Side-chain replacements in a helical minibinder against GrpE

The starting design is a 94-residue minibinder that lays two helices against a largely helical surface of Leptospirillum GrpE, the nucleotide exchange factor for the chaperone DnaK. All structures and outcomes described here are computed predictions, and binding has not been measured.

Target sequence: MDDPKKPESFEEEAEAFQEDPAPPTPEGDVEEAGKEGEENPWREKYIRLLADFDNYRKRMAREQEESRKFANESLLKAFLPILDNLERALFHFGKVSSPSPELKALADGVKLTEKQFLELLEKNHVTRVPAQGSVFDPNVHEAMGFSPSEGFEEGAIVDVYQQGYMMQGRLLRPALVTVAQKKEEQSGS

Starting binder sequence: QDEEEELEELEEDLELLKKLLSYLEEIFEELVEFFMKYEEFVEELEEDDEEDDDEPEAFKERIEEMMEGIEELIEIAEEFIEELEAELEEAEEE

Predicted structure:
């Protein structure tokens, strides 16, 4: 029995929704309203509205979090060229067979700096794609060409021209590599 | 003879060191640009809501520490270059 004295203002306190259905209804009154079918449709609609609002809030929070992750990913991707330059510097020092002690100390400082940058990236869930000594995987590597397979299994990575990186299971950029290719035909002539 | 080989080694070391300095300076400039972009990103997060998380500020502090480390390496390379250039000038005057 709905007492007319039941305060309608209580329902209007729930944010003055338009003339849409009343607050969510318990399941008990279907037979009165339609003589069959659903229970009290107003209470059921109110409960659905609350669930819809909650689902909306959760969706908005997820979309906002995803937007922040995407922006952070894009920023960290822009960090990778800095590491590339560090590696280029180290590559040039690696060509020197007998560096002076001072030059060696400076190169060691650059190596330490690279290590610190890699550690910072790992704290942000960015990891380097395994490349040297690995088998080529087109999901994370990009082949620039083939190299002779002397000392390598066919399909193995021979040279790494640019390191690849992943963040939280997503590829930021592929490693640029060359792949070993066995001589398939002997030129006996 | 031996003195010309020693002069060549000094010139090679100097060229390598200048190349290293060029890389370090480029790295520093790129890191400064990245830092400024990251600061804008952090400011957008603060404006948008909620109390700050320490992670963005800790990341920013690490980047600043690395910039200081690179500046230190640049200074060392510049000093070493000056020493090698002075040695090269002495050898050429003889």
């Amino acid at each position: 029995m709905d007492d007319p004295k039941k305060p309608e203002s209580f329902e209007e306190e729930a944010e003055a929704f338009q003339e849409d259905p009343a607050p969510p209804t318990p399941e008990g009154d279907v037979e009165e309203a339609g003589k069959e079918g659903e229970e009290n449709p107003w209470r059921e609609k109110y409960i659905r509205l609350l669930a819809d609002f909650d689902n909306y809030r959760k969706r908005m929070a997820r979309e906002q979090e995803e937007s922040r992750k995407f922006a952070n990913e894009s920023l960290l991707k822009a960090f990778l060229p800095i590491l590339d330059n560090l590696e280029r510097a180290l590559f040039h020092f690696g060509k020197v067979s007998s560096p002076s002690p001072e030059l060696k100390a400076l190169a060691d400082g650059v190596k330490l700096t690279e290590k610190q940058f890699l550690e910072l990236l790992e704290k942000n869930h960015v990891t380097r794609v395994p490349a040297q000594g690995s088998v080529f995987d087109p999901n994370v590597h990009e082949a620039m060409g083939f190299s002779p397979s002397e000392g390598f299994e066919e399909g193995a990575i021979v040279d790494v021209y640019q390191q690849g990186y992943m963040m939280q299971g997503r590829l930021l950029r592929p490693a640029l590599v060359t792949v070993a290719q066995k001589k398939e035909e002997q030129s006996g002539s | 003879q031996d003195e010309e080989e020693e002069l060549e080694e000094l010139e090679e070391d100097l060229e390598l060191l200048k190349k290293l300095l060029s890389y370090l300076e480029e790295i520093f400039e790129e890191l400064v640009e990245f830092f400024m972009k990251y600061e804008e990103f952090v400011e957008e997060l603060e404006e948008d809501d909620e109390e700050d998380d320490d992670e963005p500020e800790a990341f920013k502090e690490r980047i600043e520490e690395m910039m200081e480390g690179i500046e230190e390496l640049i200074e060392i390379a510049e000093e070493f270059i000056e020493e090698l250039e002075a040695e090269l000038e002495e050898a050429e005057e003889e």

The binder's first helix runs along the target from Val96 and Phe93, which meet binder Leu16, to Arg68, which meets binder Leu45. Between these ends, binder Tyr23 and Glu30 form hydrogen bonds to target His92 and Asn85, respectively. The second helix presents Phe59, Ile63, Met66, Ile70 and Leu73 to a stretch of the target extending from Asn124 back to Leu106. This design is the initial running best, and each variant is built on, and compared with, the running best at that point.

1. Phe59→Leu is predicted to be strongly deleterious. In the starting design, this second-helix ring lies against target Leu76, Leu120 and Asn124; with leucine, the binder can no longer be placed reliably. Leucine is still hydrophobic, so the likely deficit is the reach and flat surface of the ring. Phe59 is retained.

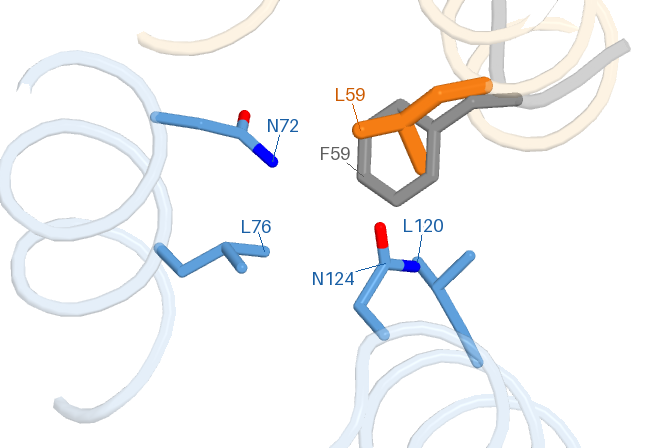
Phe59→Leu is shown with the old side chain in gray, the new one in orange, and target Asn72, Leu76, Leu120 and Asn124 in blue. Throughout, dashed lines are the polar contacts of just the one model drawn; a bond that most other predictions lack is treated as absent in the text.

2. Glu30→Phe, on the first helix, ranks far lower and is discarded. The glutamate contacts target Ile82 and forms a hydrogen bond to target Asn85, whereas the variant has no dependable binding arrangement. A phenyl ring cannot supply that bond, and its bulk may also fit poorly at this partly polar site.

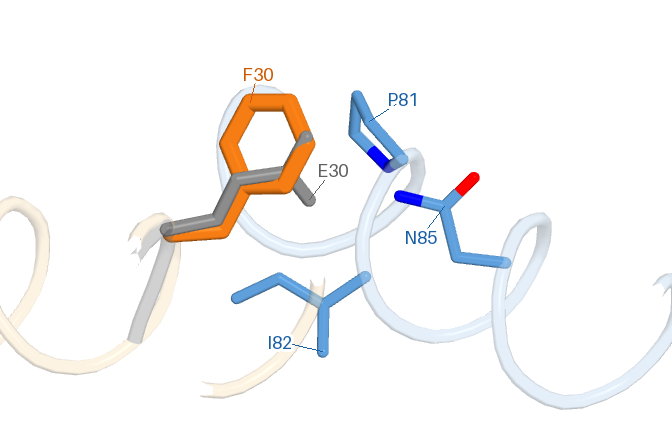
Glu30→Phe is overlaid on the earlier design's pose, beside target Pro81, Ile82 and Asn85.

3. With Ile70→Asn, the design is predicted to bind far worse. This second-helix isoleucine rests against target Thr113 and Phe117, and its replacement leaves the binder's position uncertain. Burying an amide beside an aromatic ring probably costs hydration without providing adequate hydrogen-bond partners in return. The isoleucine stays.

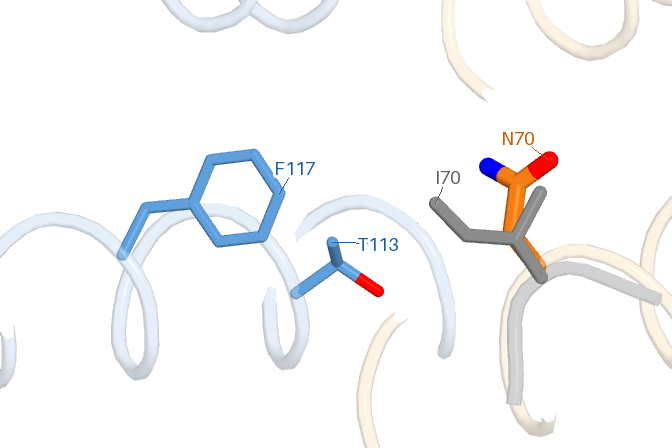
Ile70→Asn is shown with target Thr113 and Phe117.

4. Tyr38→Met is predicted to be damaging and is not kept. The first-helix tyrosine only grazes target Asn72 and Leu75, yet the methionine variant yields no well-defined complex. Such marginal contacts do not readily explain the loss.

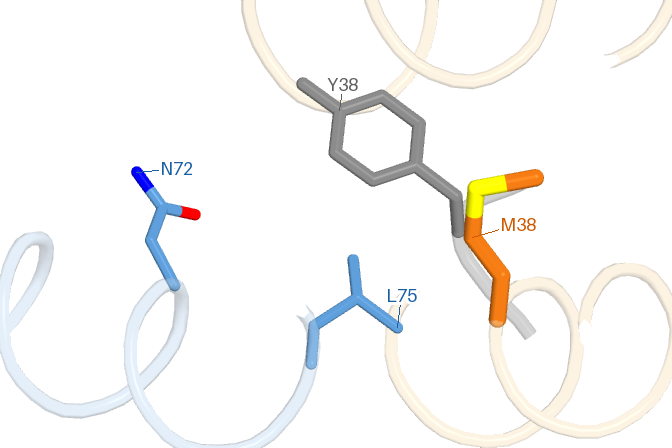
Tyr38→Met appears beside target Asn72 and Leu75.

5. The combination Leu31→Val + Phe34→Tyr + Phe59→Tyr + Ala77→Val ranks far below the running best. Beforehand, binder Leu31 meets target Phe79, Ile82 and Phe117, binder Phe34 covers target Leu75 and Phe79, and binder Phe59 bridges target Leu76 and Leu120; binder Ala77 just reaches target Leu106. Afterwards, no trustworthy placement emerges. Shortening one side chain and adding hydroxyls to two others could all disturb this nonpolar patch, but their effects cannot be separated. None is carried forward.

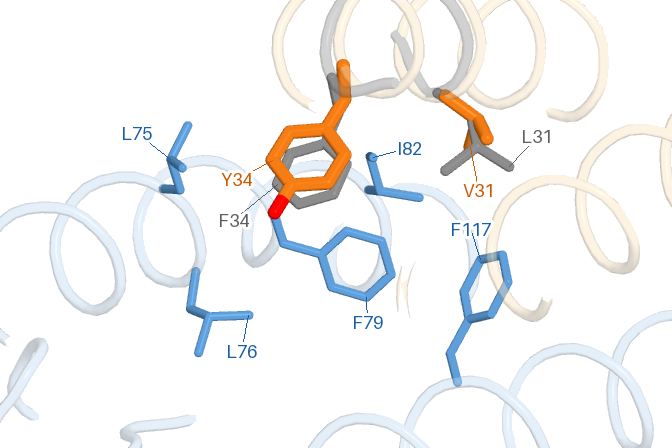
Phe34→Tyr and Leu31→Val are overlaid on the earlier design's pose, with target Leu75, Leu76, Phe79, Ile82 and Phe117.

6. Lys37→Met is predicted to be neutral. The first-helix lysine brushes target Leu75, and methionine makes similarly faint contact with target Leu75 and Ala78, while binder Phe34 gains contact with that alanine. Position 37 seems too peripheral for added hydrophobicity to matter, and the running best is unchanged.

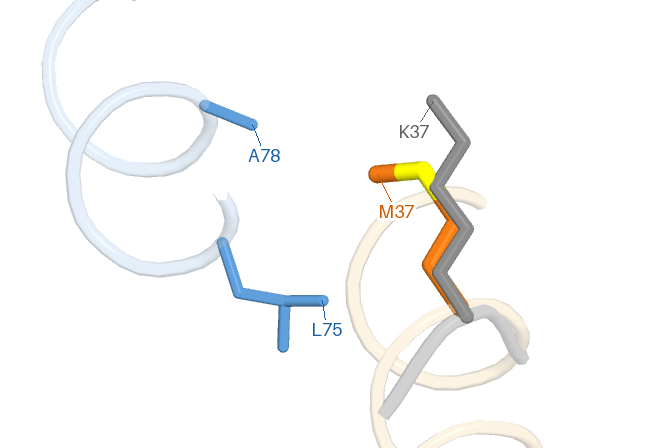
Lys37→Met is drawn with target Leu75 and Ala78.

7. Leu16→Glu is predicted to be beneficial, and the variant becomes the running best. Leucine, early in the first helix, lies against target Phe93 and Val96. Glutamate instead forms a hydrogen bond to target His92, which loses its bond to binder Tyr23. A carboxylate may be the better partner for the histidine, and near the edge of the interface it can presumably remain partly hydrated, making the exchange worth the lost nonpolar contact.

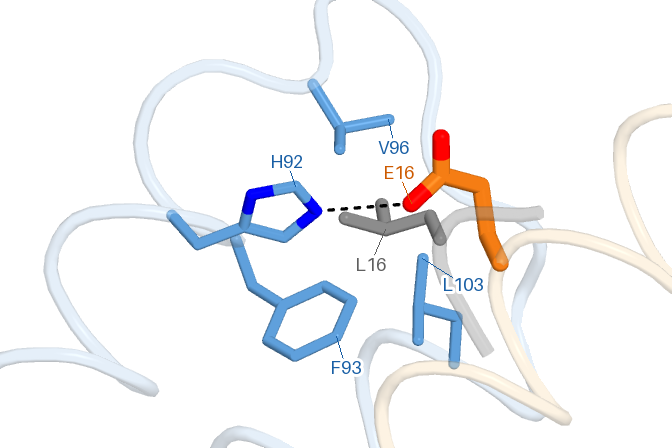
Leu16→Glu is shown among target His92, Phe93, Val96 and Leu103.

8. Phe34→Ser, made with Glu16 in place, is predicted to be severely damaging. In the running best, the ring projects from the first helix onto target Leu75, Phe79 and Ile82; with serine, the docking becomes unreliable. A small hydroxyl-bearing side chain probably leaves this hydrophobic cluster uncovered. Phe34 is retained.

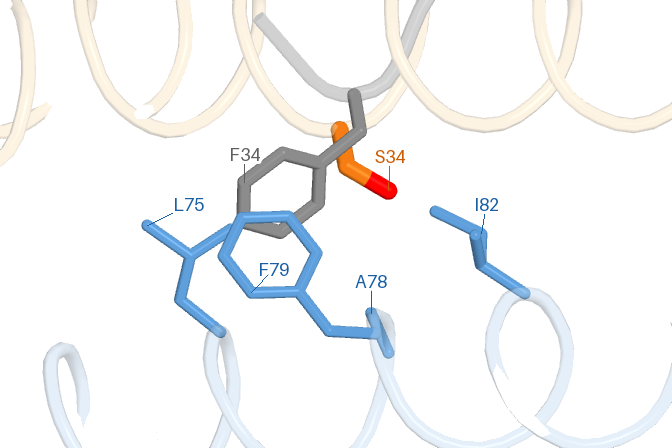
Phe34→Ser appears with target Leu75, Ala78, Phe79 and Ile82.

9. Ile63→Phe ranks far lower and is rejected. Isoleucine on the second helix contacts target Phe79 and Leu120, but the phenylalanine variant cannot be positioned with any certainty. Because both residues are nonpolar, shape is the likelier problem: a larger, rigid ring may crowd a space that isoleucine already fills.

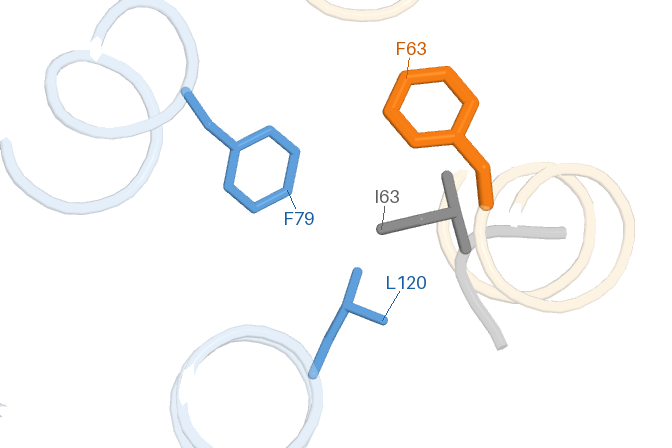
Ile63→Phe is shown beside target Phe79 and Leu120.

10. The variant Asp13→Trp + Tyr23→Ile + Glu50→Asp + Phe59→Tyr is predicted to bind worse. Tryptophan reaches target Val96, Pro99 and Ser100, a loop the aspartate only skims. Isoleucine keeps the tyrosine's contacts with target Arg88 and Ala89 but exchanges His92 for Asn85. In the binder's loop, the shorter Asp50 loses the salt bridge that Glu50 makes to target Arg68, and binder Tyr59 retains only target Leu120. Elsewhere, binder Ile63 loses target Phe79 and Leu120, although binder Leu20 and Arg62 gain contacts. The losses plausibly outweigh the gains, but no single replacement can be blamed, and all are dropped.

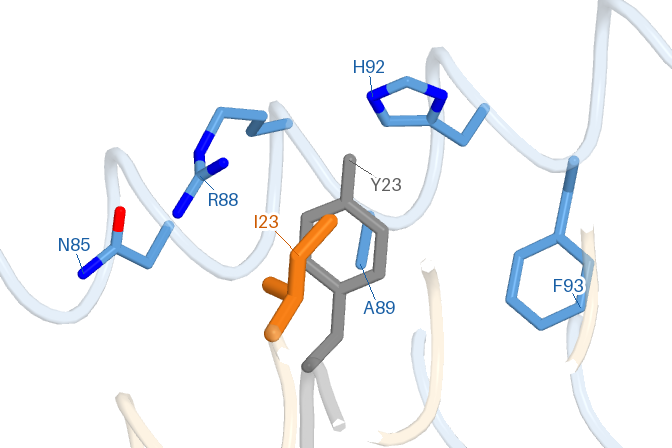
Tyr23→Ile is drawn with target Asn85, Arg88, Ala89, His92 and Phe93.

11. Together, Phe34→Ser + Phe59→Met + Ala77→Val + Phe80→Tyr are predicted to be strongly deleterious. Serine keeps target Phe79 but loses Leu75 and Ile82, while methionine holds target Leu120 and trades Leu76 and Asn124 for Phe79. Valine contacts target Leu106, as alanine does in the running best, and the ring at binder position 80 moves from target Glu102 and Leu106 to Ser100 and Leu103. Binder Tyr23 and Ile63 also lose contacts. Since Phe34→Ser is severely damaging alone, it may suffice to explain the result; the accompanying replacements do not rescue it, and the set is discarded.

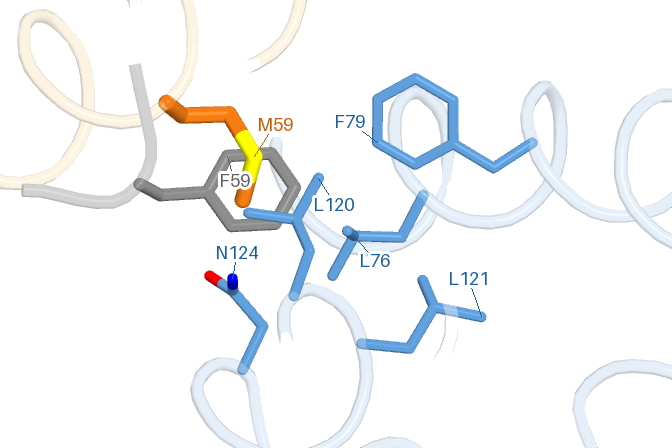
Phe59→Met is shown among target Leu76, Phe79, Leu120, Leu121 and Asn124.

12. Glu16→Lys ranks lower, so Glu16 remains. Lysine lies against target Val96 and Leu103 and lacks the glutamate's hydrogen bond to target His92. Leucine and lysine both offer packing here and both rank below glutamate, which suggests that an acidic hydrogen-bond acceptor matters more than either packing or polarity alone.

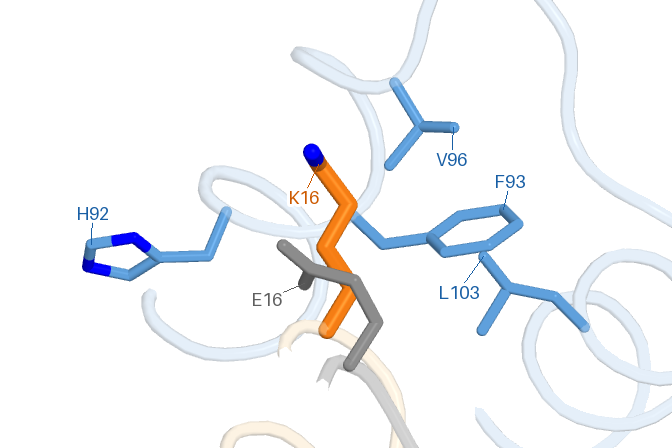
Glu16→Lys appears with target His92, Phe93, Val96 and Leu103.

13. Lys19→Met is predicted to be highly advantageous and joins Glu16 in the running best. The first-helix lysine contacts target His92, whereas methionine reaches both His92 and Phe93. Nearby, binder Asp13 gains contact with target Ser100, and binder Glu16 with target Phe93 and Leu103. A flexible, uncharged thioether suits aromatic surfaces, and removing the positive charge may help this end of the helix settle against the target.

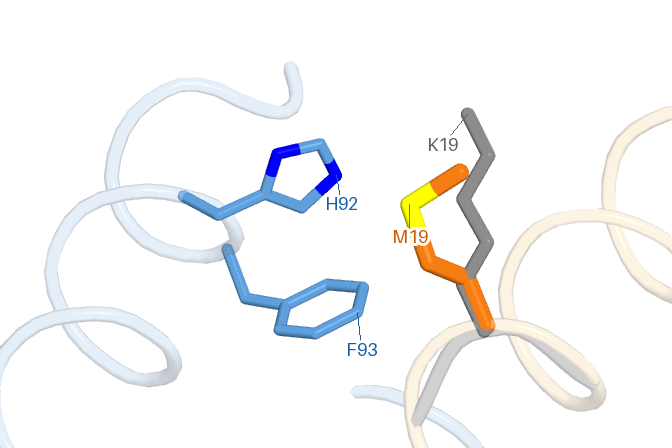
Lys19→Met is shown beside target His92 and Phe93.

14. With Leu45→Gln, binding is predicted to be far worse. Leucine, late in the first helix, lies along target Arg68, which glutamine scarcely reaches. Binder Tyr38 loses the hydrogen bond it now makes to target Asn72, and binder Ile70 loses target Phe117, although binder Phe34 regains target Leu75. Arginine has a hydrocarbon stem as well as a charged tip, and leucine may use that stem to anchor the helix. Leu45 is kept.

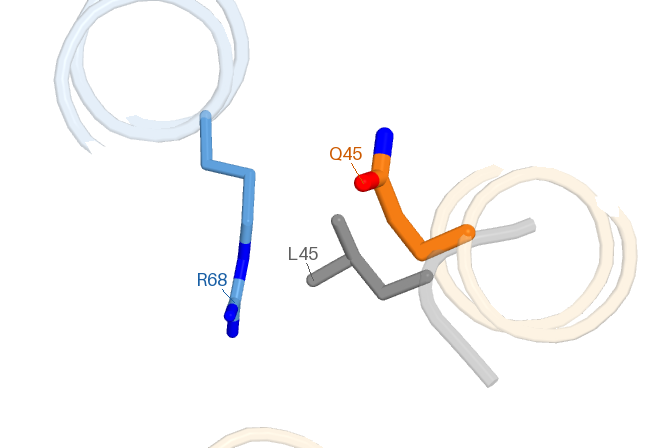
Leu45→Gln is drawn with target Arg68.

15. Arg62→Phe, on the second helix, ranks far below the running best and is set aside. Phenylalanine preserves the arginine's contact with target Leu120 and adds Gln116, while binder Phe34 gains target Leu75 and Ala78. Farther away, binder Met19 and Tyr23 both lose target Phe93, and binder Leu17 loses target Glu102. The local contacts do not explain the outcome; the distant losses may reflect a shift of the whole binder.

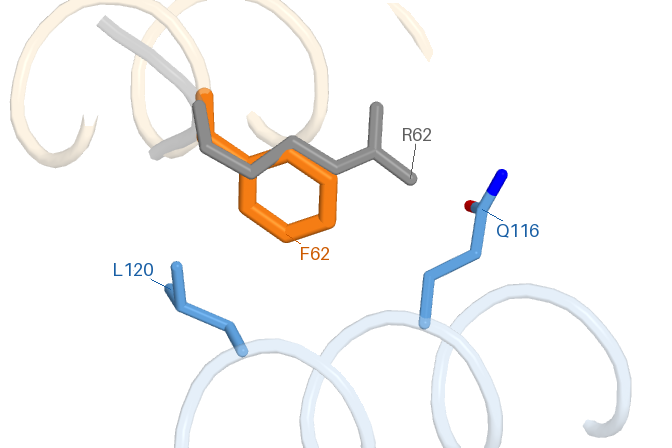
Arg62→Phe appears beside target Gln116 and Leu120.

16. The combination Asp13→Asn + Ile27→Ala + Tyr38→Trp + Ile76→Gln is predicted to bind better and is carried forward. Where aspartate meets target Ser100, asparagine contacts target Val96 and Ser97 and forms a hydrogen bond to the latter's backbone. Alanine keeps target Leu86 but gives up Asn85, tryptophan keeps target Leu75 but loses the bond to Asn72, and glutamine preserves contact with target Leu106. Binder Glu9 now reaches target Ser97, and binder Glu16 exchanges its contacts with target Phe93 and Leu103 for a salt bridge to target Lys95. The new polar interactions around the target loop could account for the gain, although no replacement is tested in isolation.

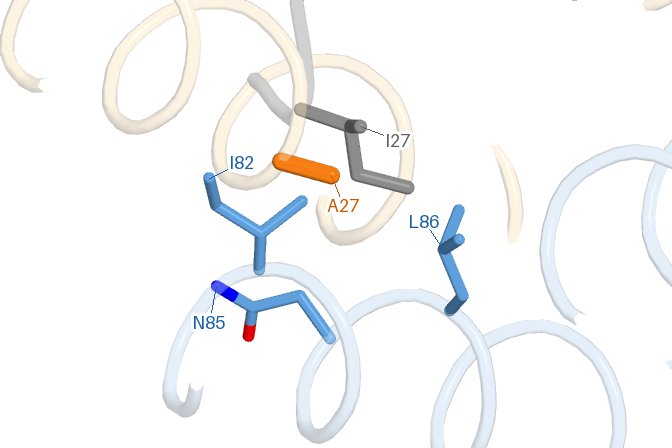
Ile27→Ala is shown with target Ile82, Asn85 and Leu86.

The best design overall is this last variant, which carries Asp13→Asn + Leu16→Glu + Lys19→Met + Ile27→Ala + Tyr38→Trp + Ile76→Gln. It ranks far higher than the starting design, and its interface is predicted with confidence.

Final binder sequence: QDEEEELEELEENLEELKMLLSYLEEAFEELVEFFMKWEEFVEELEEDDEEDDDEPEAFKERIEEMMEGIEELIEQAEEFIEELEAELEEAEEE

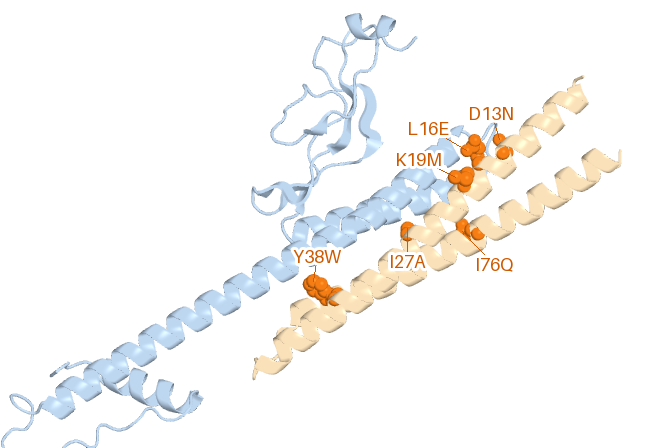
The final complex is shown with the target in pale blue, the binder in pale orange, and side chains that differ from the start as orange spheres.

Against this target, the predictions favor a closely fitted hydrophobic center. On the binder, this means phenylalanine at 34 over target Leu75 and Phe79, phenylalanine at 59 against target Leu120, and isoleucines at 63 and 70 against target Phe79 and Phe117, with Leu45 supporting one end at target Arg68. At the other end, they favor methionine at binder position 19 and glutamate at 16, beside target His92 and, for the glutamate, Lys95. Binder Glu30, which bonds to target Asn85, and binder Arg62 are both preferred to phenylalanine. An aromatic residue appears to suit binder position 38, although Trp38, like Asn13, Ala27 and Gln76, is supported only as part of a group.

The predictions disfavor shrinking the binder's rings at 34 and 59, enlarging position 63, placing polar amides at 45 or 70, and reversing the charge at 16. Added hydrophobic bulk is no general remedy: the clearest predicted gains come from matching side-chain chemistry to the surface around target His92 while leaving the central packing intact.